# A nanobody against a Flavobacterium sorting domain

A methionine sits in the middle of the site we are going to look at, on a strand where it is flanked by valines. It belongs to a T9SS type A sorting domain-containing protein from Flavobacterium, and our binder was a nanobody. Every structure and binding outcome here came from computational prediction, and none was measured.

The target sequence: MAALGVQDFEFSNYFNVYPNPVHDVLTISAKETIEISSISIYNTIGQLVMVIPNAKNIKTVDVSGLAPGNYFIKTHTDKGTANTKFIKN

The starting nanobody: DVQLVESGGGLVQPGGSLRLSCAASGRTVSDYAMGWFRQAPGKEREFVVAIALDRIFRDAVSLEGRFTISRDNAKNTVYLQINSLRPEDTAVYYCASSDYVIVTGRSVRTTFDYWGQGTLVTVSS

Predicted complex (target, then binder):
Amino acid sequence: MAALGVQDFEFSNYFNVYPNPVHDVLTISAKETIEISSISIYNTIGQLVMVIPNAKNIKTVDVSGLAPGNYFIKTHTDKGTANTKFIKN
Amino acid sequence: DVQLVESGGGLVQPGGSLRLSCAASGRTVSDYAMGWFRQAPGKEREFVVAIALDRIFRDAVSLEGRFTISRDNAKNTVYLQINSLRPEDTAVYYCASSDYVIVTGRSVRTTFDYWGQGTLVTVSS
């Protein structure tokens, strides 16, 4: 496993979240093996609406508890932090 | 297996303070969402406060300002500090643990997976 250090620029391009829009379960896909440490989800005005403090081995996130709207998902990993937008229906 | 054990409940006077403890095993308290709930006689269990990572989540409608959660990672223990105690704070207080927290408006909507057996707080007049 190659370490990229703590550089966060461009790191979001290595992640996809789908389906988008999503009803209940969001899948997180990475282009390489990356260990996710925690996940935070924010609404469009920057309010924190969901936290998963230990996200090791997470491939999916149950977002059924979120209201419909636009969100940002921040994924903290051993290789950096990704910030990706999704729509909840 | 996960175990949560609350302690520190008892009989207190109105206006007093009390600190409840929740000793955890089977989970490291810093890796999980840890929360406090309470249930008064004849009432539904209600959310009080939770902590996940470095963020604190409160029910601002009912409990603003008097309830403070903290962690001691060395003891793997979560605390609830209750100040300015009132007779309506009389309840069984429960520690709970979850993989995550969801907030909608000012309400926590998380289903907590593991629960302690509770500690009784009685506020007398």
């Amino acid at each position: 496993m190659a370490a990229l250090g703590v550089q966060d620029f461009e790191f979001s391009n290595y992640f996809n979240v789908y389906p988008n829009p999503v009803h209940d379960v969001l899948t997180i896909s990475a282009k390489e093996t990356i260990e996710i440490s925690s996940i935070s989800i924010y609404n469009t005005i920057g309010q924190l609406v969901m936290v998963i403090p230990n996200a090791k081995n997470i491939k999916t996130v149950d977002v059924s508890g979120l209201a419909p709207g636009n969100y940002f998902i921040k994924t903290h990993t051993d290789k950096g932090t990704a910030n990706t937008k999704f729509i909840k229906n | 297996d996960v175990q949560l054990v609350e302690s520190g409940g008892g009989l207190v006077q109105p206006g007093g303070s009390l600190r409840l403890s929740c000793a955890a095993s089977g989970r490291t308290v810093s890796d999980y969402a840890m929360g406090w709930f309470r249930q008064a006689p004849g009432k539904e269990r209600e959310f009080v406060v939770a902590i996940a990572l470095d963020r604190i989540f409160r029910d601002a409608v009912s409990l603003e300002g008097r309830f403070t959660i903290s962690r001691d990672n060395a003891k793997n223990t979560v605390y609830l500090q209750i100040n300015s105690l009132r007779p309506e704070d009389t309840a069984v207080y429960y520690c709970a643990s979850s993989d995550y927290v969801i907030v909608t408006g000012r309400s926590v909507r998380t289903t907590f997976d593991y629960w302690g057996q509770g500690t009784l707080v009685t506020v007398s007049s």

We number each chain sequentially, without an antibody numbering scheme. On the target, the strand ran through Val49, Met50, Val51 and Ile52, with Leu48, Pro53, Asn54 and Gly65 in nearby loops. The nanobody's CDR3 lay alongside that strand, CDR2 reached toward Leu48, Val51 and Pro53, and CDR1 met Asn54. Each change was made to the best design so far, which we will call the current lead.

## 1. Ala33Pro

With Ala33Pro, the nanobody was predicted to bind far less strongly. Ala33, in CDR1, only grazed the target's Pro53, whereas the new proline rested against it. So why the loss? Proline restricts the backbone and removes an amide hydrogen, which may have cost more than the closer contact returned.

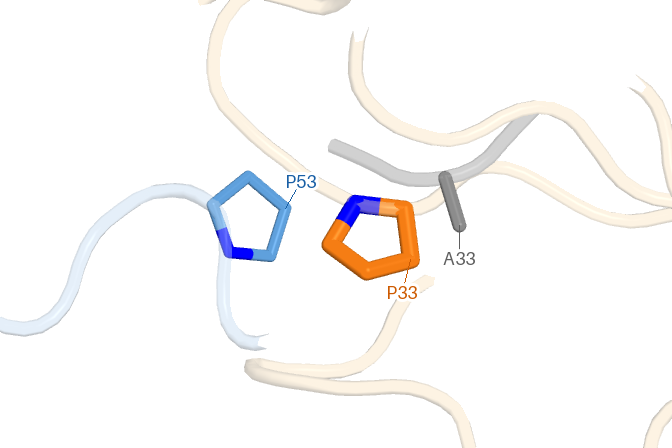
Ala33Pro beside the target's Pro53, with the old side chain in gray, the new one in orange and target residues in blue. Only one of the repeated predictions is pictured each time, with dashes for its possible hydrogen bonds; only those that persist from model to model count as bonds in the text.

## 2. Tyr32Ala

For the Tyr32Ala variant, predicted binding was on par with the current lead. This CDR1 tyrosine brushed the target's Pro53 and Asn54, and alanine kept only the faint touch on Pro53. Meanwhile, the binder's Val101 settled against the target's Val51. The ring apparently contributed little here.

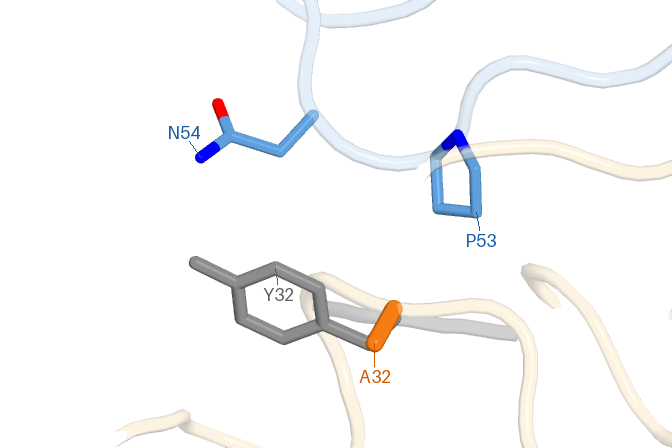
Tyr32Ala with the target's Pro53 and Asn54.

## 3. Leu53Ile

Introduced into the current lead, Leu53Ile produced a loss in predicted binding. The CDR2 leucine lay against the target's Ser38, Val51 and Pro53, and isoleucine no longer reached Ser38. These side chains are equal in size, so branching closer to the backbone probably made the poorer fit.

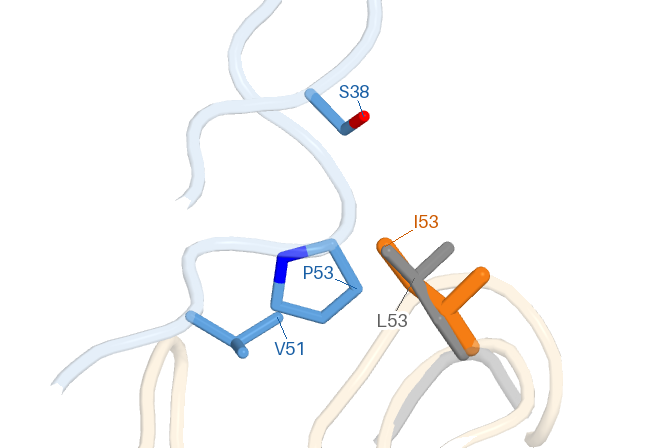
Leu53Ile with the target's Ser38, Val51 and Pro53.

## 4. Val101Phe

With Val101Phe, the nanobody was expected to bind about as strongly as before. This CDR3 position made a backbone-to-backbone hydrogen bond with the target's Val51, and phenylalanine preserved it, although the binder's Tyr100 lost contact with the target's Ile52. A main-chain interaction can plausibly survive quite different side chains.

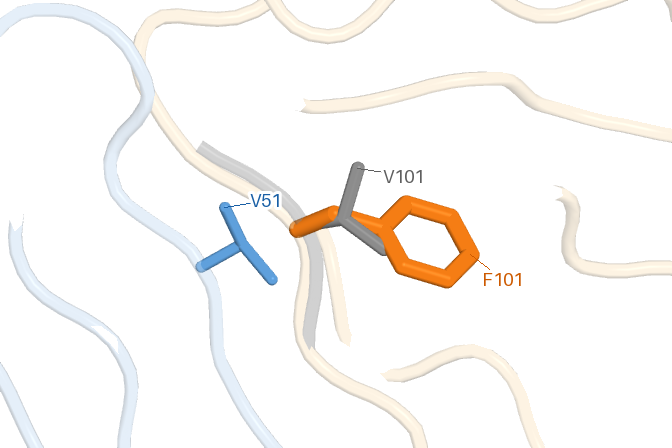
Val101Phe with the target's Val51.

## 5. Tyr100Trp

The Tyr100Trp variant had far weaker predicted binding than the current lead. Both rings, at this CDR3 position, lay against the target's Met50 and Ile52, and the binder's Arg109 even gained contact with the target's Gly65. The contacts do not explain the drop, though tyrosine's shape may simply have suited this surface better.

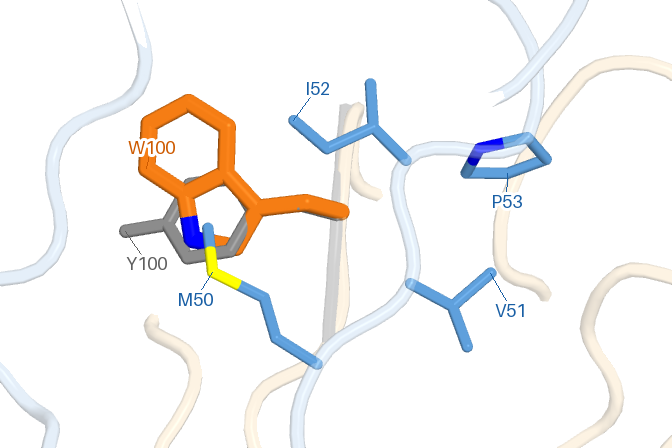
Tyr100Trp with the target's Met50, Val51, Ile52 and Pro53.

## 6. Ala52Val

Introducing Ala52Val produced a gain in predicted binding. In CDR2, alanine had met only the target's Val51, while valine reached Pro53 as well, probably filling spare room beside these nonpolar residues.

The neighbors shifted too. The binder's Tyr32 gained a hydrogen bond to the target's Asn54, and its Val101 and Val103 closed onto the target's Val51 and Leu48, respectively. In exchange, the binder's Leu53 let go of Val51, and its Phe57 let go of Leu48. This design became the current lead.

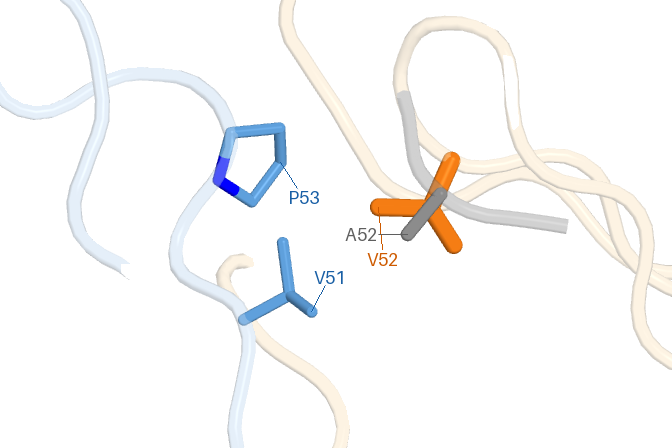
Ala52Val with the target's Val51 and Pro53.

## 7. Ala33Gly

With Ala33Gly, the nanobody was predicted to bind much less strongly. Like alanine, glycine only skimmed the target's Pro53, but over in CDR3, Val101 and Val103 lost their side-chain contacts with the target's Val51 and Leu48. That suggests alanine's methyl group helped hold the loops in position.

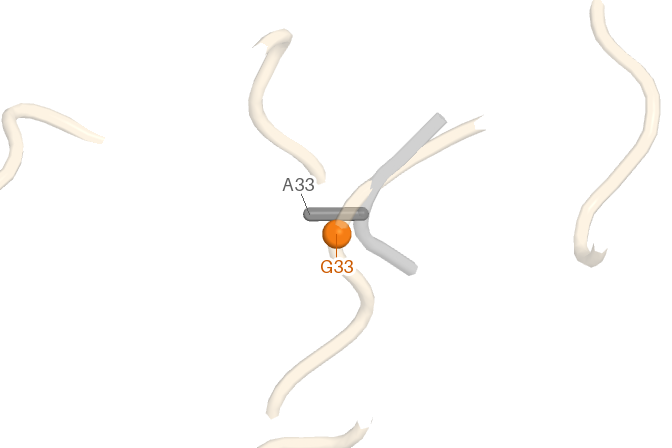
Ala33Gly, with no target residue close enough to be drawn.

## 8. Val52Ile

For Val52Ile, computed binding was weaker than that of the current lead. The binder's new isoleucine met the same target residues as valine, Val51 and Pro53. Nothing new was reached, and the extra carbon may have crowded a space that valine already filled.

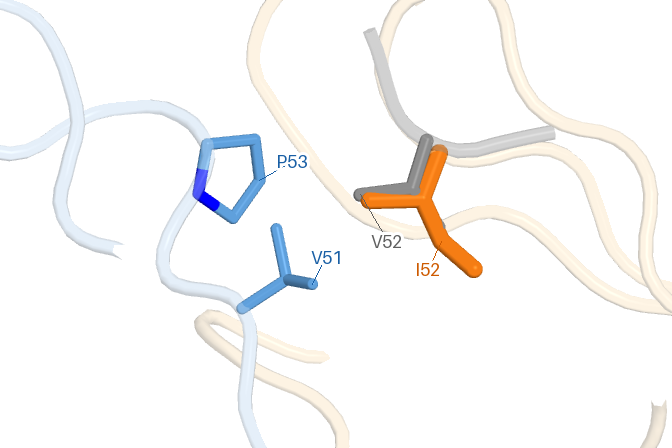
The binder's Val52Ile with the target's Val51 and Pro53.

## 9. Thr110Asn

Introduced into the current lead, Thr110Asn improved predicted binding. Neither residue at this CDR3 position made a lasting contact with the target, yet the binder's Phe57 regained its place against the target's Leu48. The effect was presumably indirect, perhaps through loop shape. The current lead now carried Ala52Val + Thr110Asn.

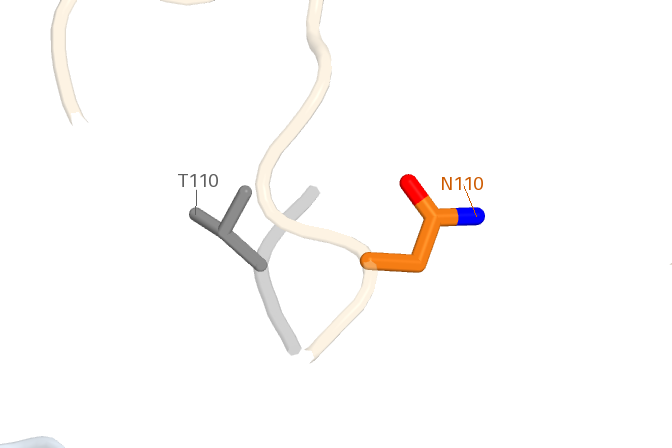
Thr110Asn, with no target residue near enough to be shown.

## 10. Ile102Asp

With Ile102Asp, the nanobody was expected to bind far less strongly. This CDR3 isoleucine rested on the target's Gly65, whereas aspartate only brushed Val49, Met50, Gly65 and Leu66. The binder's Val101 and Val103 slipped off the target's Val51 and Leu48, and its Arg109 lost a hydrogen bond to the Gly65 backbone. A charge was probably costly in such nonpolar surroundings.

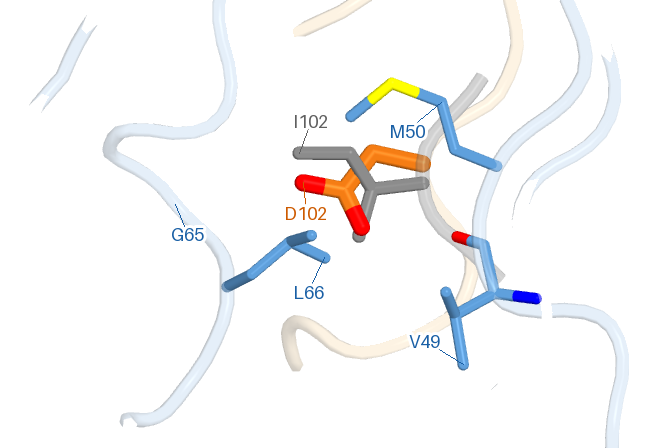
Ile102Asp with the target's Val49, Met50, Gly65 and Leu66.

## 11. Asp99Tyr

The Asp99Tyr variant matched the current lead in predicted binding. The CDR3 aspartate lightly touched the target's Ile52 and Pro53, and tyrosine added an equally faint touch on Val51. The ring found no firm seat, which may be why it brought no advantage.

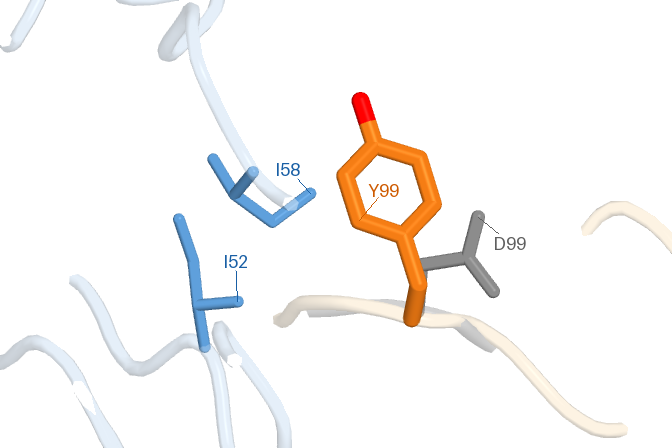
Asp99Tyr with the target's Ile52 and Ile58.

## 12. Val103Met

Introducing Val103Met produced a large loss in predicted binding. In CDR3, valine lay against the target's Leu48 and Val49 and formed a backbone hydrogen bond with Val49. Methionine kept the Val49 interactions but lost Leu48, and the binder's Val101 came off the target's Val51. The binder's Ile102 and Arg109 gained contacts with the target's Met50 and Gly65, respectively, but the long, flexible side chain seems to have unsettled the fit.

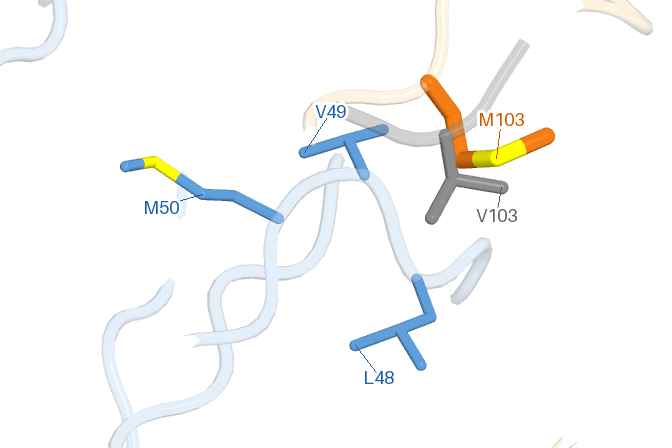
Val103Met with the target's Leu48, Val49 and Met50.

## 13. Asp31Leu

With Asp31Leu, the nanobody was predicted to bind about as well as the current lead. Aspartate and leucine both leaned on the target's Asn54 from CDR1, so the negative charge did not seem essential.

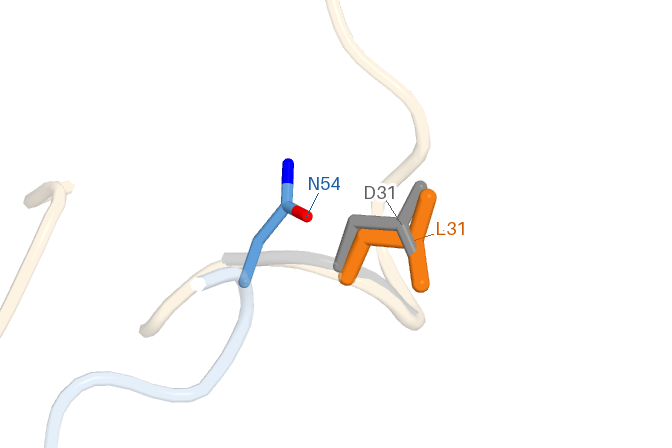
Asp31Leu with the target's Asn54.

## 14. Asp31Thr

For Asp31Thr, computed binding was level with the current lead. Threonine kept the contact with the target's Asn54, and the binder's Tyr32 also came to rest there. Charged, nonpolar and small polar residues had all fared alike, suggesting a permissive position.

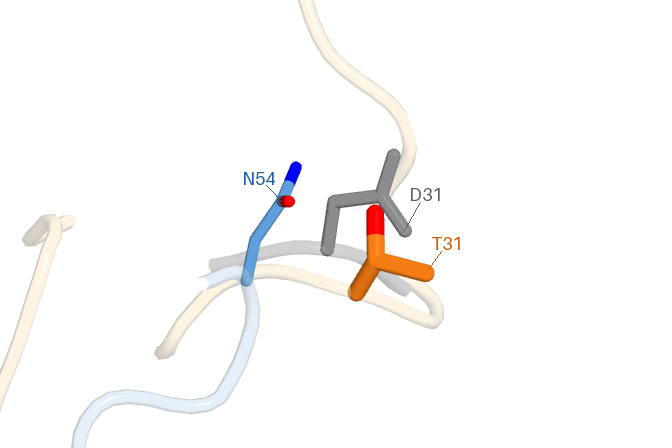
Asp31Thr with the target's Asn54.

## 15. Val52Ala

Introduced into the current lead, Val52Ala lowered predicted binding. Valine's close contacts with the target's Val51 and Pro53 faded to light touches, and the binder's Val103 left the target's Leu48. The binder's Leu53 picked up the target's Ser38 and Val51, and its Ile102 picked up Met50, without making up the difference. Valine's bulk apparently still mattered with Asn110 in place.

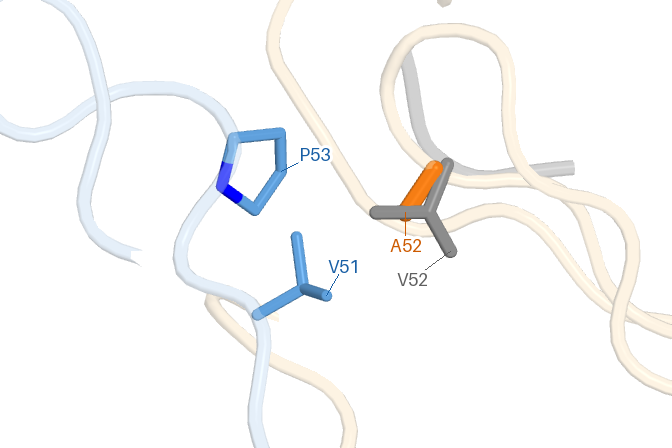
Val52Ala with the target's Val51 and Pro53.

## 16. Tyr100Glu

With Tyr100Glu, the nanobody was expected to bind less strongly. Glutamate still lay against the target's Met50 and Ile52, but it offered a charged tip in place of a flat ring. Since tryptophan had also lost ground, this patch probably favored tyrosine's particular size and shape.

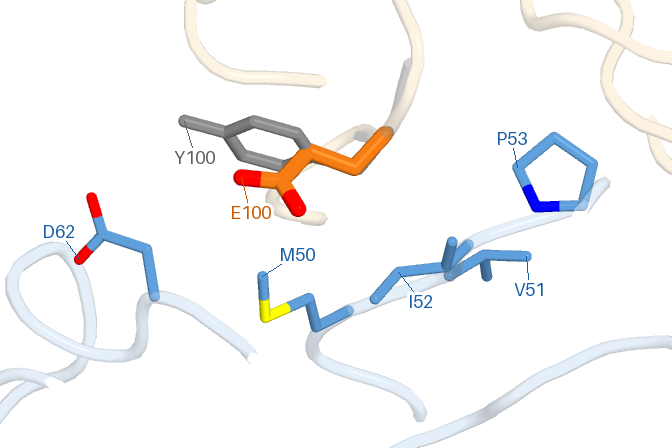
Tyr100Glu with the target's Met50, Val51, Ile52, Pro53 and Asp62.

## 17. Val103Leu

The Val103Leu variant had weaker predicted binding than the current lead. Leucine kept the contacts with the target's Leu48 and Val49, including the backbone hydrogen bond, so these leave the loss unexplained. Valine is shorter than leucine or methionine and branches next to the backbone, a feature that favors strand geometry and may have mattered here.

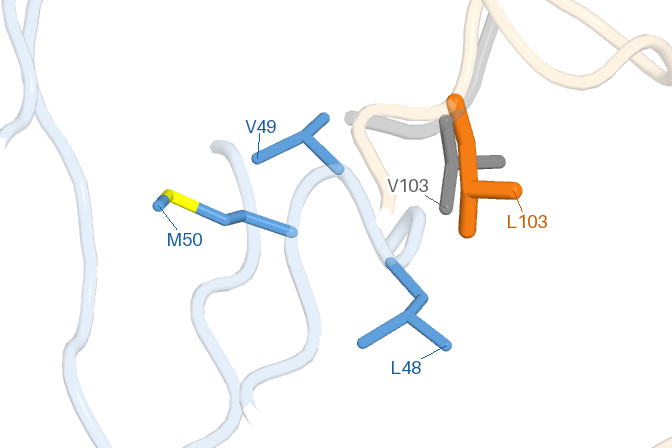
Val103Leu with the target's Leu48, Val49 and Met50.

## 18. Ala33Asp

Introducing Ala33Asp produced a steep fall in predicted binding. Alanine had sat just within reach of the target's Pro53, but with aspartate the complex could not be modelled reliably, so we have no new contacts to read. Together with proline and glycine, this suggested that the position needed a small, neutral side chain on an ordinary backbone.

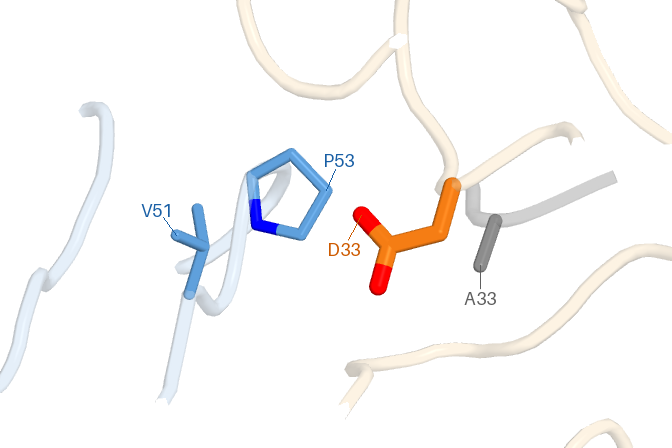
Ala33Asp with the target's Val51 and Pro53.

## The final design and what the target wants

The best design overall was Ala52Val + Thr110Asn. It was predicted to bind far more strongly than the starting nanobody, and its interface was modelled with confidence.

Its sequence: DVQLVESGGGLVQPGGSLRLSCAASGRTVSDYAMGWFRQAPGKEREFVVAIVLDRIFRDAVSLEGRFTISRDNAKNTVYLQINSLRPEDTAVYYCASSDYVIVTGRSVRNTFDYWGQGTLVTVSS

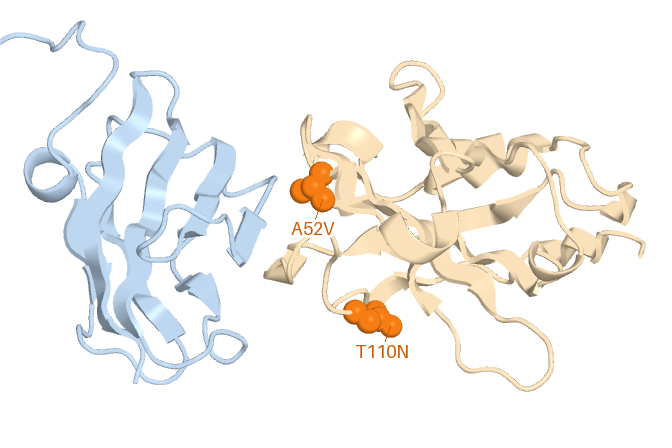
The whole final complex, with the target in pale blue, the binder in pale orange and the changed side chains, Val52 and Asn110, as orange spheres.

So what did the predictions favor? At the center was a CDR3 that paired with the target's strand, through backbone hydrogen bonds from Val101 to Val51 and from Val103 to Val49. Binder position 103 preferred compact valine, while 101 also accepted phenylalanine. Tyrosine at 100 suited the target's Met50 and Ile52, and nonpolar isoleucine at 102 suited its Gly65.

In CDR2, the predictions favored valine at 52, against the target's Val51 and Pro53, with alanine apparently too small and isoleucine too large. Leucine was preferred to isoleucine at 53. The binder's Arg55 and Phe57 covered the target's Leu48, and Arg55 and Arg109 made hydrogen bonds to the target's Tyr42 and Gly65 backbone, respectively, though none of these three binder residues was varied.

Alanine at binder position 33 and asparagine at 110 were favored despite little or no direct contact, while 31, 32 and 99 tolerated the changes tried. The things to avoid were acidic residues at 33, 100 and 102, proline or glycine at 33, and extra bulk at 100 or 103. Overall, the predictions favored a binder that pairs with the target's strand and surrounds it with closely fitted, largely nonpolar side chains.